# Designing a minibinder for an Rrf2 family regulator

The target is a bacterial Rrf2 family transcriptional regulator.

Target sequence: MENDKKNRLDQSILVSPNQTYKIPIMLYSKSAEYAIQAMIYLAEIRSEKPVMTSIIAKEYDIPYQFLAKIVQVLVKQRLIKATRGRTGGINLYRNAKDIYLHQIVDAIDGPPPDQDQCAIGLDLCSDDTPCPLHHNWKPIRNAIRKMLESENLKELANRVTEKRKLMTE

Starting binder: SAYEALMEQLLEEAEEKSLQELKGMMYDFFEAQLEATGDESPEAMEEMEDEVEASFEQFMIELEAEEAAAQ

Predicted structure:
């Protein structure tokens, strides 16, 4: 009997696994990761000619339909532009130096929530009703966000190009 | 059908041709079909381009399935 009451109380404060409350130590979703990879590819190429989505999917071993859906979101968010026709494909919507990592992540995952999310998945977590990890987690989450806001796509692409050269000599 | 024969050809040639070349072959097929109708309207061209894009998506699905089965 007491186990049932305790379990019901515990369930009333737990975050549903189907809600958008995620474990805070992840930077962004897998879909956002793929979006970043696609946009780095476009920034590295520096071509004014459109690039087929299928070429990017093959380069990064991304399932084509999955990347195609991600690209649709990026087009709607004005991060990528699409050109139709035989020689069509995708390009960056604007200069890579004017695109920031947080813009890509927010386009795919949605903007950050207004309130602090619980580090252990509880529904209610704030400075007034903190979970055990709240005060240690808040600075970490803020640092991750600051990193995402400080990184532009051109600088990222340049560093990726330098990394590729070191790996291939 | 002619379409099914095209898809088989594209899958056979996928190891030898680039994705851009394969999409070009698909455009050649649908452009020939459109030319046979005599319809030069912008709407017909747009519909043909929609068909190519949908068909190329289906081709990529089948190609990825074949590559997965070969592993």
């Amino acid at each position: 009997m007491e186990n049932d009451k305790k379990n019901r109380l515990d369930q009333s404060i737990l975050v549903s696994p189907n809600q958008t409350y995620k474990i805070p130590i992840m930077l962004y979703s897998k879909s956002a990761e793929y979006a970043i990879q696609a946009m780095i590819y476009l920034a590295e190429i520096r071509s004014e000619k459109p690039v087929m989505t299928s070429i990017i999917a093959k380069e990064y071993d991304i399932p084509y339909q999955f990347l195609a859906k991600i690209v649709q979101v990026l087009v709607k968010q004005r991060l990528i532009k699409a050109t139709r026709g035989r020689t069509g494909g995708i390009n960056l919507y604007r200069n890579a130096k004017d695109i920031y990592l947080h813009q890509i992540v927010d386009a795919i995952d949605g903007p950050p929530p207004d309130q602090d999310q619980c580090a252990i998945g509880l529904d209610l977590c704030s400075d007034d009703t903190p979970c055990p990890l709240h005060h240690n987690w808040k600075p970490i989450r803020n640092a991750i966000r600051k990193m995402l806001e400080s990184e532009n796509l051109k600088e990222l692409a340049n560093r990726v190009t330098e990394k590729r050269k070191l790996m291939t000599e | 059908s002619a379409y099914e024969a095209l898809m088989e050809q594209l899958l056979e040639e996928a190891e030898e041709k680039s994705l851009q070349e394969l999409k070009g072959m698909m455009y050649d097929f649908f452009e020939a079909q459109l030319e046979a109708t005599g319809d030069e309207s912008p709407e017909a061209m747009e519909e043909m381009e929609d068909e190519v894009e949908a068909s190329f998506e289906q081709f990529m699905i089948e190609l990825e399935a074949e590559e997965a089965a070969a592993q």

All structures and binding effects here are computed rather than measured, and may be mistaken.

Trial 1. Two substitutions are made in the binder: glutamate 31 to asparagine and glutamate 57 to arginine. Glu31 forms a salt bridge with the target's Arg86, while Glu57 lies against target Tyr64 and hydrogen-bonds to Gln65. The variant is expected to be a weaker binder, so the starting design remains the incumbent. Asn31 makes no lasting contact, Arg57 keeps only Tyr64, and binder Gly24 loses its backbone hydrogen bond to Arg86. The lost polar contacts may explain the result, but neither substitution can be singled out.

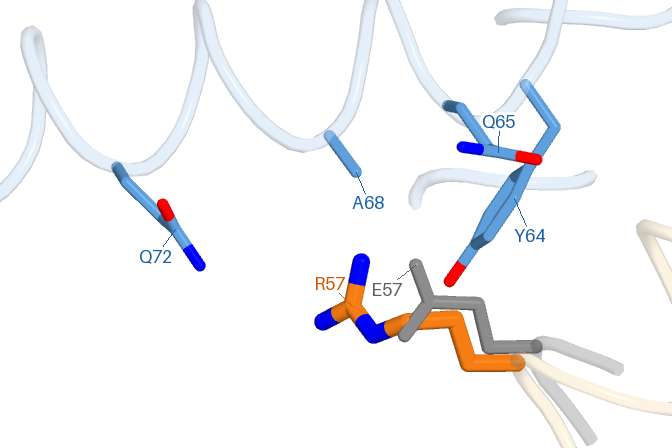
Glutamate 57 to arginine near Tyr64 and Gln65, with the old side chain gray, the new one orange and target residues blue. Here and below, any dashes link polar atoms that lie close in one sampled model; a bond that most other predictions lack is treated as absent in the text.

Trial 2. Aspartate 50, in the binder's third helix and salt-bridged to target Arg84, changes to threonine. This is predicted to be neutral, and the incumbent stays. Thr50 hydrogen-bonds to the same arginine while neighbouring contacts rearrange, suggesting that a small polar group can stand in for the charge.

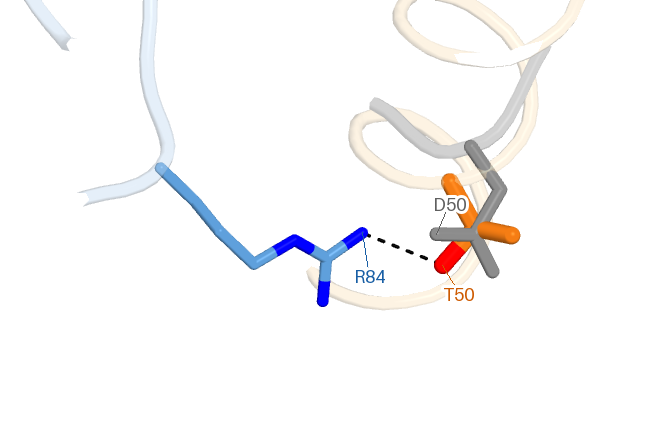
Aspartate 50 to threonine, with target Arg84.

Trial 3. The same Arg84 partner changes again, this time aspartate 50 to tryptophan. The prediction is strongly deleterious, and the substitution is dropped. No reliable bound arrangement emerges. Since threonine is tolerated without a charge, the bulk of the ring is the likelier problem.

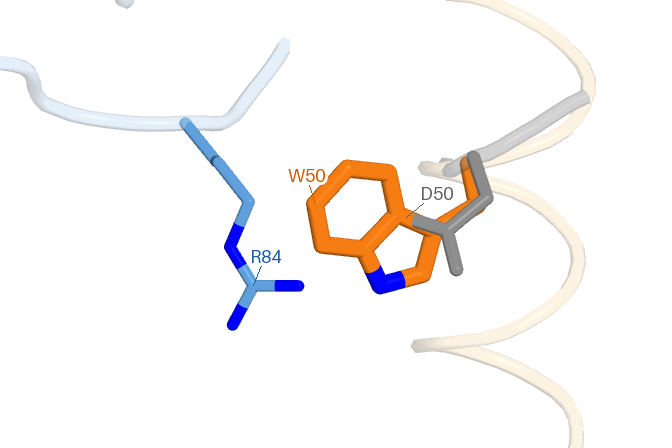
Aspartate 50 to tryptophan, with target Arg84.

Trial 4. In the second helix, leucine 19 to phenylalanine is paired with glutamate 31 to aspartate. Leu19 rests on target Ser54 and Ile55, and Glu31 pairs with Arg86. No change in binding is expected, so neither is kept. Phe19 additionally reaches target Met52 and Lys58, and Asp31 preserves the salt bridge. The wider contact brings no evident gain, perhaps because leucine already covers this patch adequately.

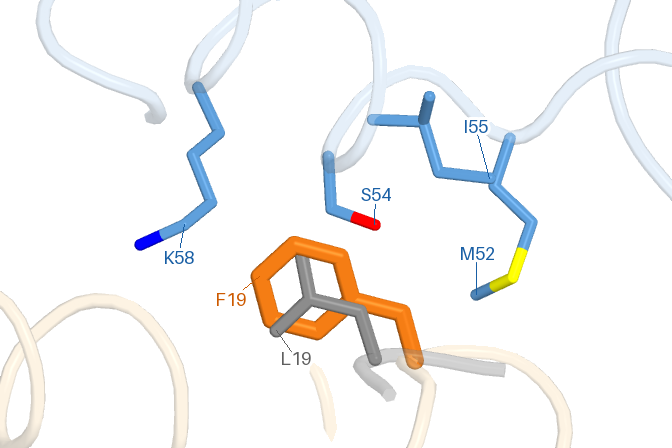
Leucine 19 to phenylalanine, with target Met52, Ser54, Ile55 and Lys58.

Trial 5. Glutamate 46 to aspartate shortens a third-helix residue that holds target Arg84 through a salt bridge and a backbone hydrogen bond. The result is expected to be a stronger binder and becomes the incumbent. Asp46 only grazes Arg84, but binder Glu53 now forms a salt bridge with it. The binder's Glu49 and Gln20 also gain hydrogen bonds to the backbone of target Gly85 and Arg86, respectively. The shorter acid may let this target loop settle against other partners.

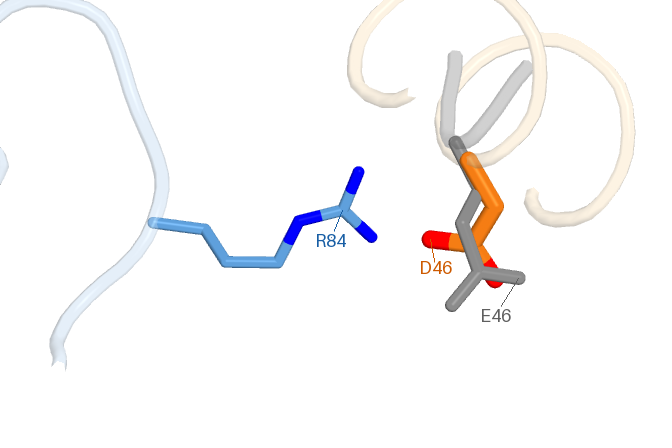
Glutamate 46 to aspartate, with target Arg84.

Trial 6. Next comes glutamine 20 to glutamate, at a second-helix position that touches target Met52 and hydrogen-bonds to the Arg86 backbone. It is predicted to be beneficial and is carried forward. Glu20 gives up that bond but contacts both Met52 and Ile55, while binder Lys23 gains a hydrogen bond to the backbone of target Gly88. With no new salt bridge, a better local fit is a plausible explanation.

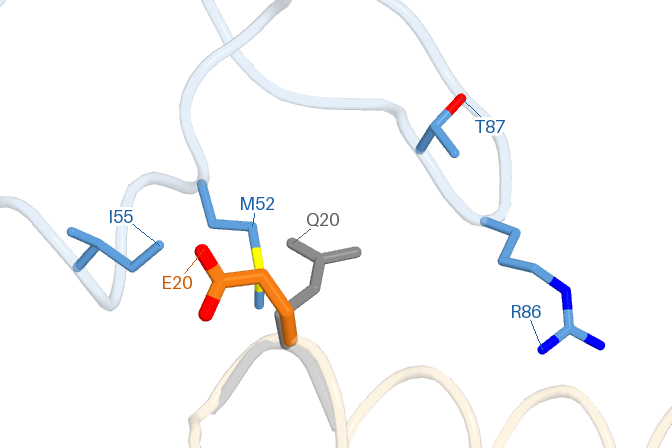
Glutamine 20 to glutamate, with target Met52, Ile55, Arg86 and Thr87.

Trial 7. This trial combines glutamate 20 to glutamine with phenylalanine 30 to histidine. Glu20 sits against target Met52 and Ile55, whereas Phe30 has no consistent target contact. Together they are predicted to be deleterious, and the incumbent stands. Gln20 recovers its bond to Arg86, but the Ile55 contact and the bond from binder Lys23 to Gly88 disappear. His30 remains off the interface. This mirrors trial 6, making the reversal at position 20 the likely cause.

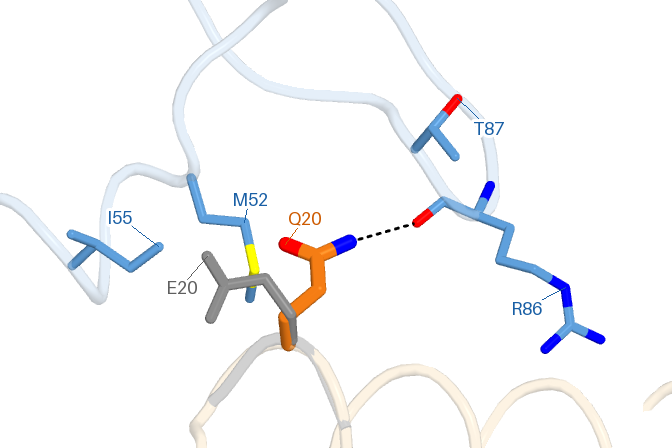
Glutamate 20 to glutamine, with target Met52, Ile55, Arg86 and Thr87.

Trial 8. Glycine 24 to aspartate accompanies phenylalanine 30 to histidine. Gly24 hydrogen-bonds through its backbone to target Arg86, and Phe30 lies away from the interface. The predicted effect is neutral, so both are set aside. Asp24 keeps the backbone bond and adds side-chain contact and a salt bridge with Arg86, while His30 again finds no partner. With binder Asp28 and Glu31 already serving that arginine, another acid may add little.

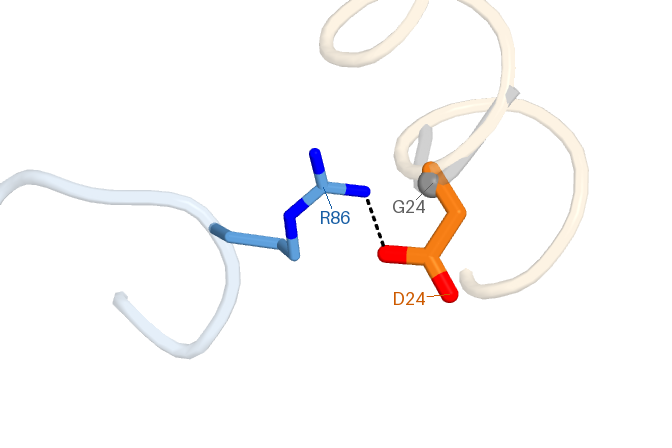
Glycine 24 to aspartate, with target Arg86.

Trial 9. Glutamate 53 to tryptophan replaces a third-helix residue that is salt-bridged to target Arg84. A weaker binder is expected, and the incumbent is retained. Trp53 finds no stable contact with the target. New hydrogen bonds appear elsewhere along the target loop, but apparently do not make up for the missing charge pair.

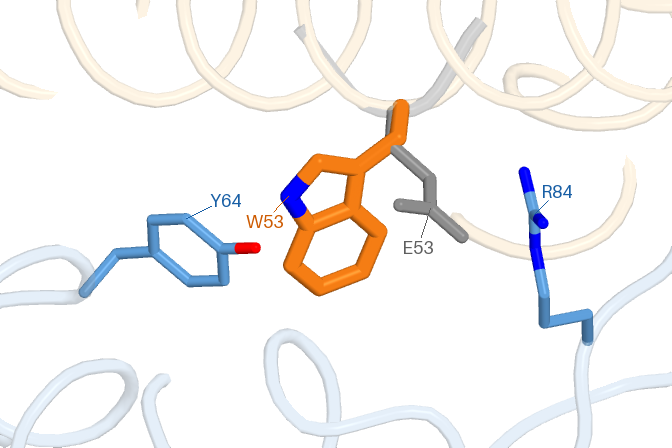
Glutamate 53 to tryptophan, with target Tyr64 and Arg84.

Trial 10. Glycine 24 to aspartate is now paired with glutamate 49 to aspartate. Gly24 has its backbone bond to target Arg86, while Glu49 lies along Arg84 and hydrogen-bonds to the Gly85 backbone. The pair is predicted to be neutral and is not adopted. Asp24 again forms a salt bridge with Arg86, but Asp49 scarcely reaches the loop, and binder Lys23 loses its bonds to target Gly85 and Gly88. Gains and losses may cancel.

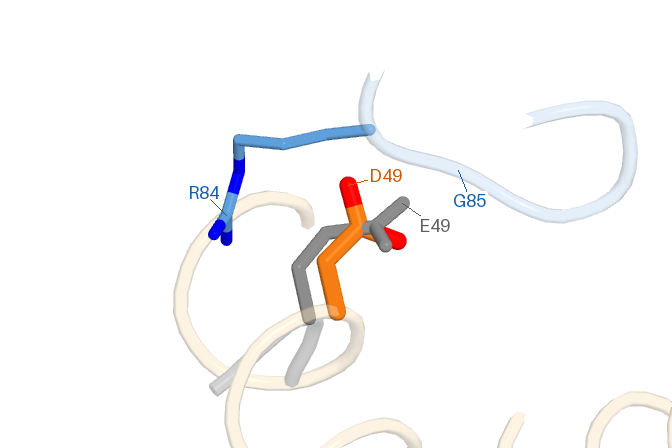
Glutamate 49 to aspartate, with target Arg84 and Gly85.

Trial 11. The substitution is tyrosine 27 to glutamate, in the second helix. Tyr27 covers target Gly85 and Arg86 and hydrogen-bonds to the Gly85 backbone. This variant is expected to be a much weaker binder and is discarded. It cannot be placed on the target with confidence. A flat ring can lie closely against glycine and arginine, and a nearby negative charge seems to be no substitute.

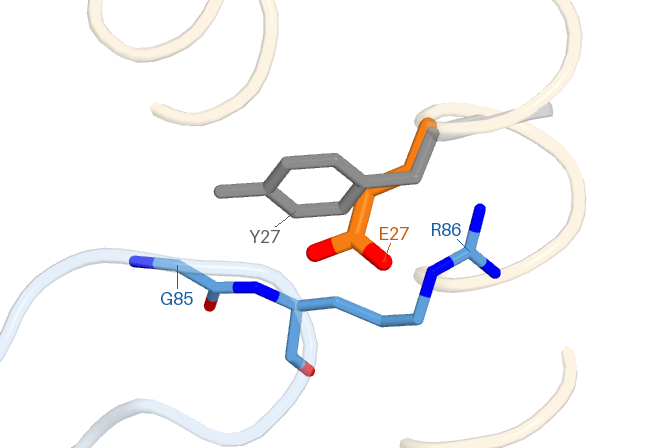
Tyrosine 27 to glutamate, laid onto the earlier design's pose, with target Gly85 and Arg86.

Trial 12. Tyrosine 27 to glutamine comes with glutamate 31 to aspartate, changing both the ring over target Gly85 and Arg86 and an acid paired with Arg86. The combination is predicted to be strongly deleterious, leaving the incumbent in place. Again the modelled complex is unreliable. Asp31 is tolerated in trial 4, so suspicion falls on the missing tyrosine, which neither a charged nor an uncharged polar side chain appears to replace.

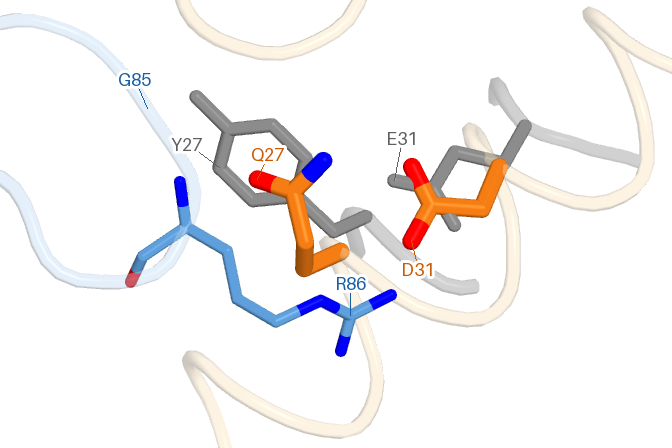
Tyrosine 27 to glutamine and glutamate 31 to aspartate, laid onto the earlier design's pose, with target Gly85 and Arg86.

Trial 13. Glutamine 9 to glutamate is made alongside lysine 23 to tryptophan. Gln9, in the first helix, is off the interface. Lys23 touches target Met52 and Arg86 and hydrogen-bonds to the backbone of Gly85 and Gly88. The variant is expected to be a stronger binder, and both substitutions enter the incumbent. Glu9 makes no regular target contact, while Trp23 lies against Met52 and Arg86 and hydrogen-bonds to the Arg86 backbone. Binder Asp46 gains a salt bridge to Arg84, although Gly24, Tyr27 and Glu31 each lose a polar link to the loop. A broad ring plausibly suits methionine and arginine, but the two substitutions are not tested separately.

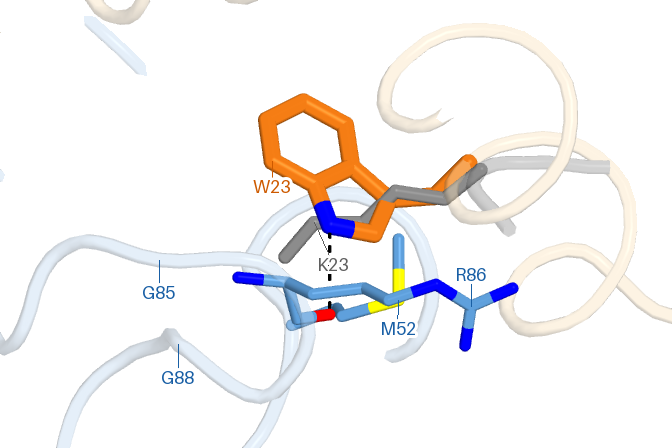
Lysine 23 to tryptophan, with target Met52, Gly85, Arg86 and Gly88.

Trial 14. Glutamate 64 to glutamine alters a third-helix residue that touches target Pro63 and Tyr64 and hydrogen-bonds to the latter's backbone. Predicted binding is essentially unchanged, so glutamate stays. Gln64 keeps those contacts and adds a bond to the backbone of target Ile62, while binder Glu57 loses its bond to Gln65. Hydrogen bonding seems to matter more here than charge.

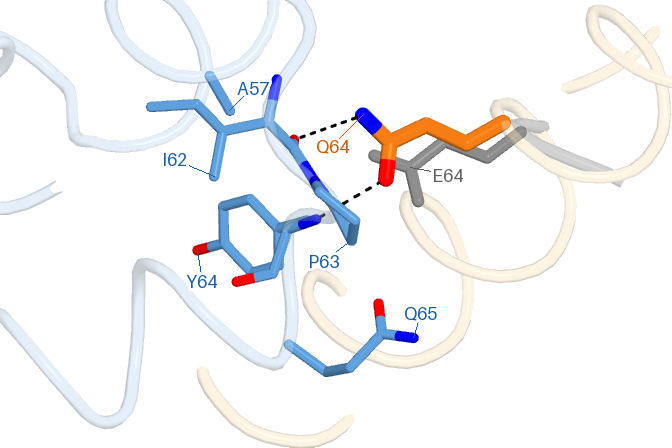
Glutamate 64 to glutamine, with target Ile62, Pro63, Tyr64 and Gln65.

Trial 15. Glutamate 57, which leans on target Tyr64 and hydrogen-bonds to Gln65, changes to valine. The substitution is predicted to be neutral and is not retained. Val57 touches both residues without the hydrogen bond, and binder Phe56 now reaches Tyr64. Nonpolar contact may compensate for the lost bond.

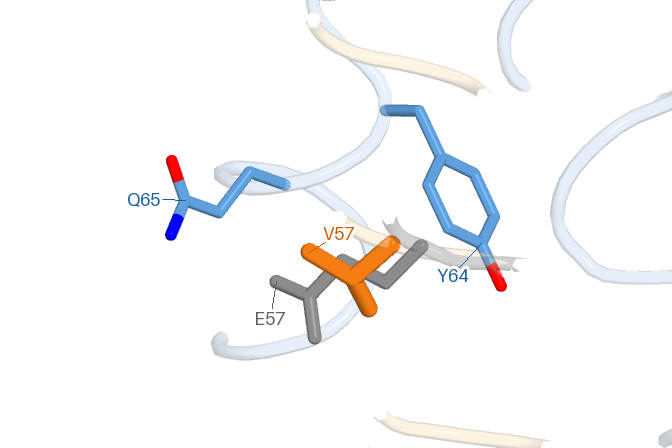
Glutamate 57 to valine, with target Tyr64 and Gln65.

Trial 16. Tryptophan 23 to tyrosine is combined with glutamate 57 to aspartate. Trp23 contacts target Met52 and Arg86, including a hydrogen bond to the Arg86 backbone, and Glu57 engages Tyr64 and Gln65. The variant is expected to bind about as well as the incumbent, which stays. Tyr23 keeps both partners but loses the bond, while Asp57 touches and hydrogen-bonds to Tyr64. Either aromatic ring seems able to serve at position 23.

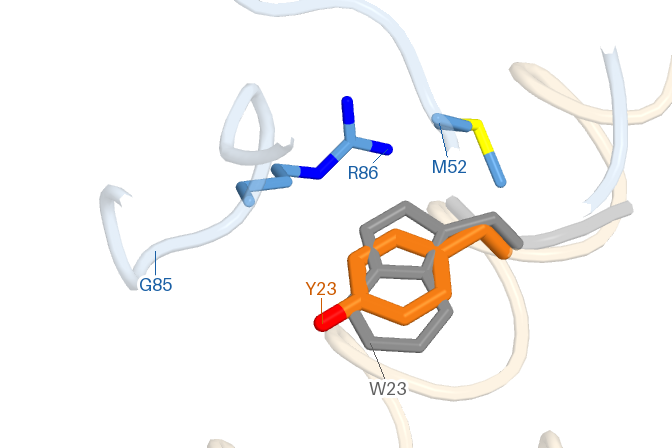
Tryptophan 23 to tyrosine, with target Met52, Gly85 and Arg86.

The best design comes from trial 13 and carries glutamine 9 to glutamate, glutamine 20 to glutamate, lysine 23 to tryptophan and glutamate 46 to aspartate. It is expected to be a much stronger binder than the starting design, with a confidently modelled interface.

Final binder: SAYEALMEELLEEAEEKSLEELWGMMYDFFEAQLEATGDESPEAMDEMEDEVEASFEQFMIELEAEEAAAQ

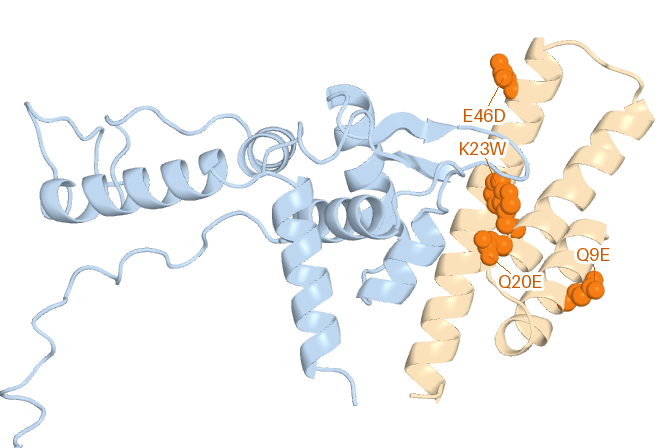
The final complex, with the target pale blue, the binder pale orange and side chains that differ from the start as orange spheres.

The predictions favor a binder that holds the target's loop from Arg84 to Arg86 with rings and acids. On the binder, they favor tyrosine at 27 over Gly85 and Arg86, tryptophan or probably tyrosine at 23 against Met52 and Arg86, and Asp28 paired with Arg86. Target Arg84 is best served by binder Asp46, Glu53 and a small polar residue at 50, with Glu49 alongside.

Against target Met52, Ser54 and Ile55, the modelled preference is for a hydrophobic residue at binder position 19 and glutamate over glutamine at 20. Binder Phe56 and Met60 add nonpolar contact and Glu67 pairs with target Lys58, though none of these is varied. Around target Tyr64, binder position 57 appears to accept an acid or valine, and position 64 either glutamate or glutamine.

The predictions argue against replacing Tyr27 with a flexible polar side chain, putting tryptophan at 50 or 53, and combining Asn31 with Arg57. Extra contacts alone, such as another acid beside Arg86, bring no predicted gain.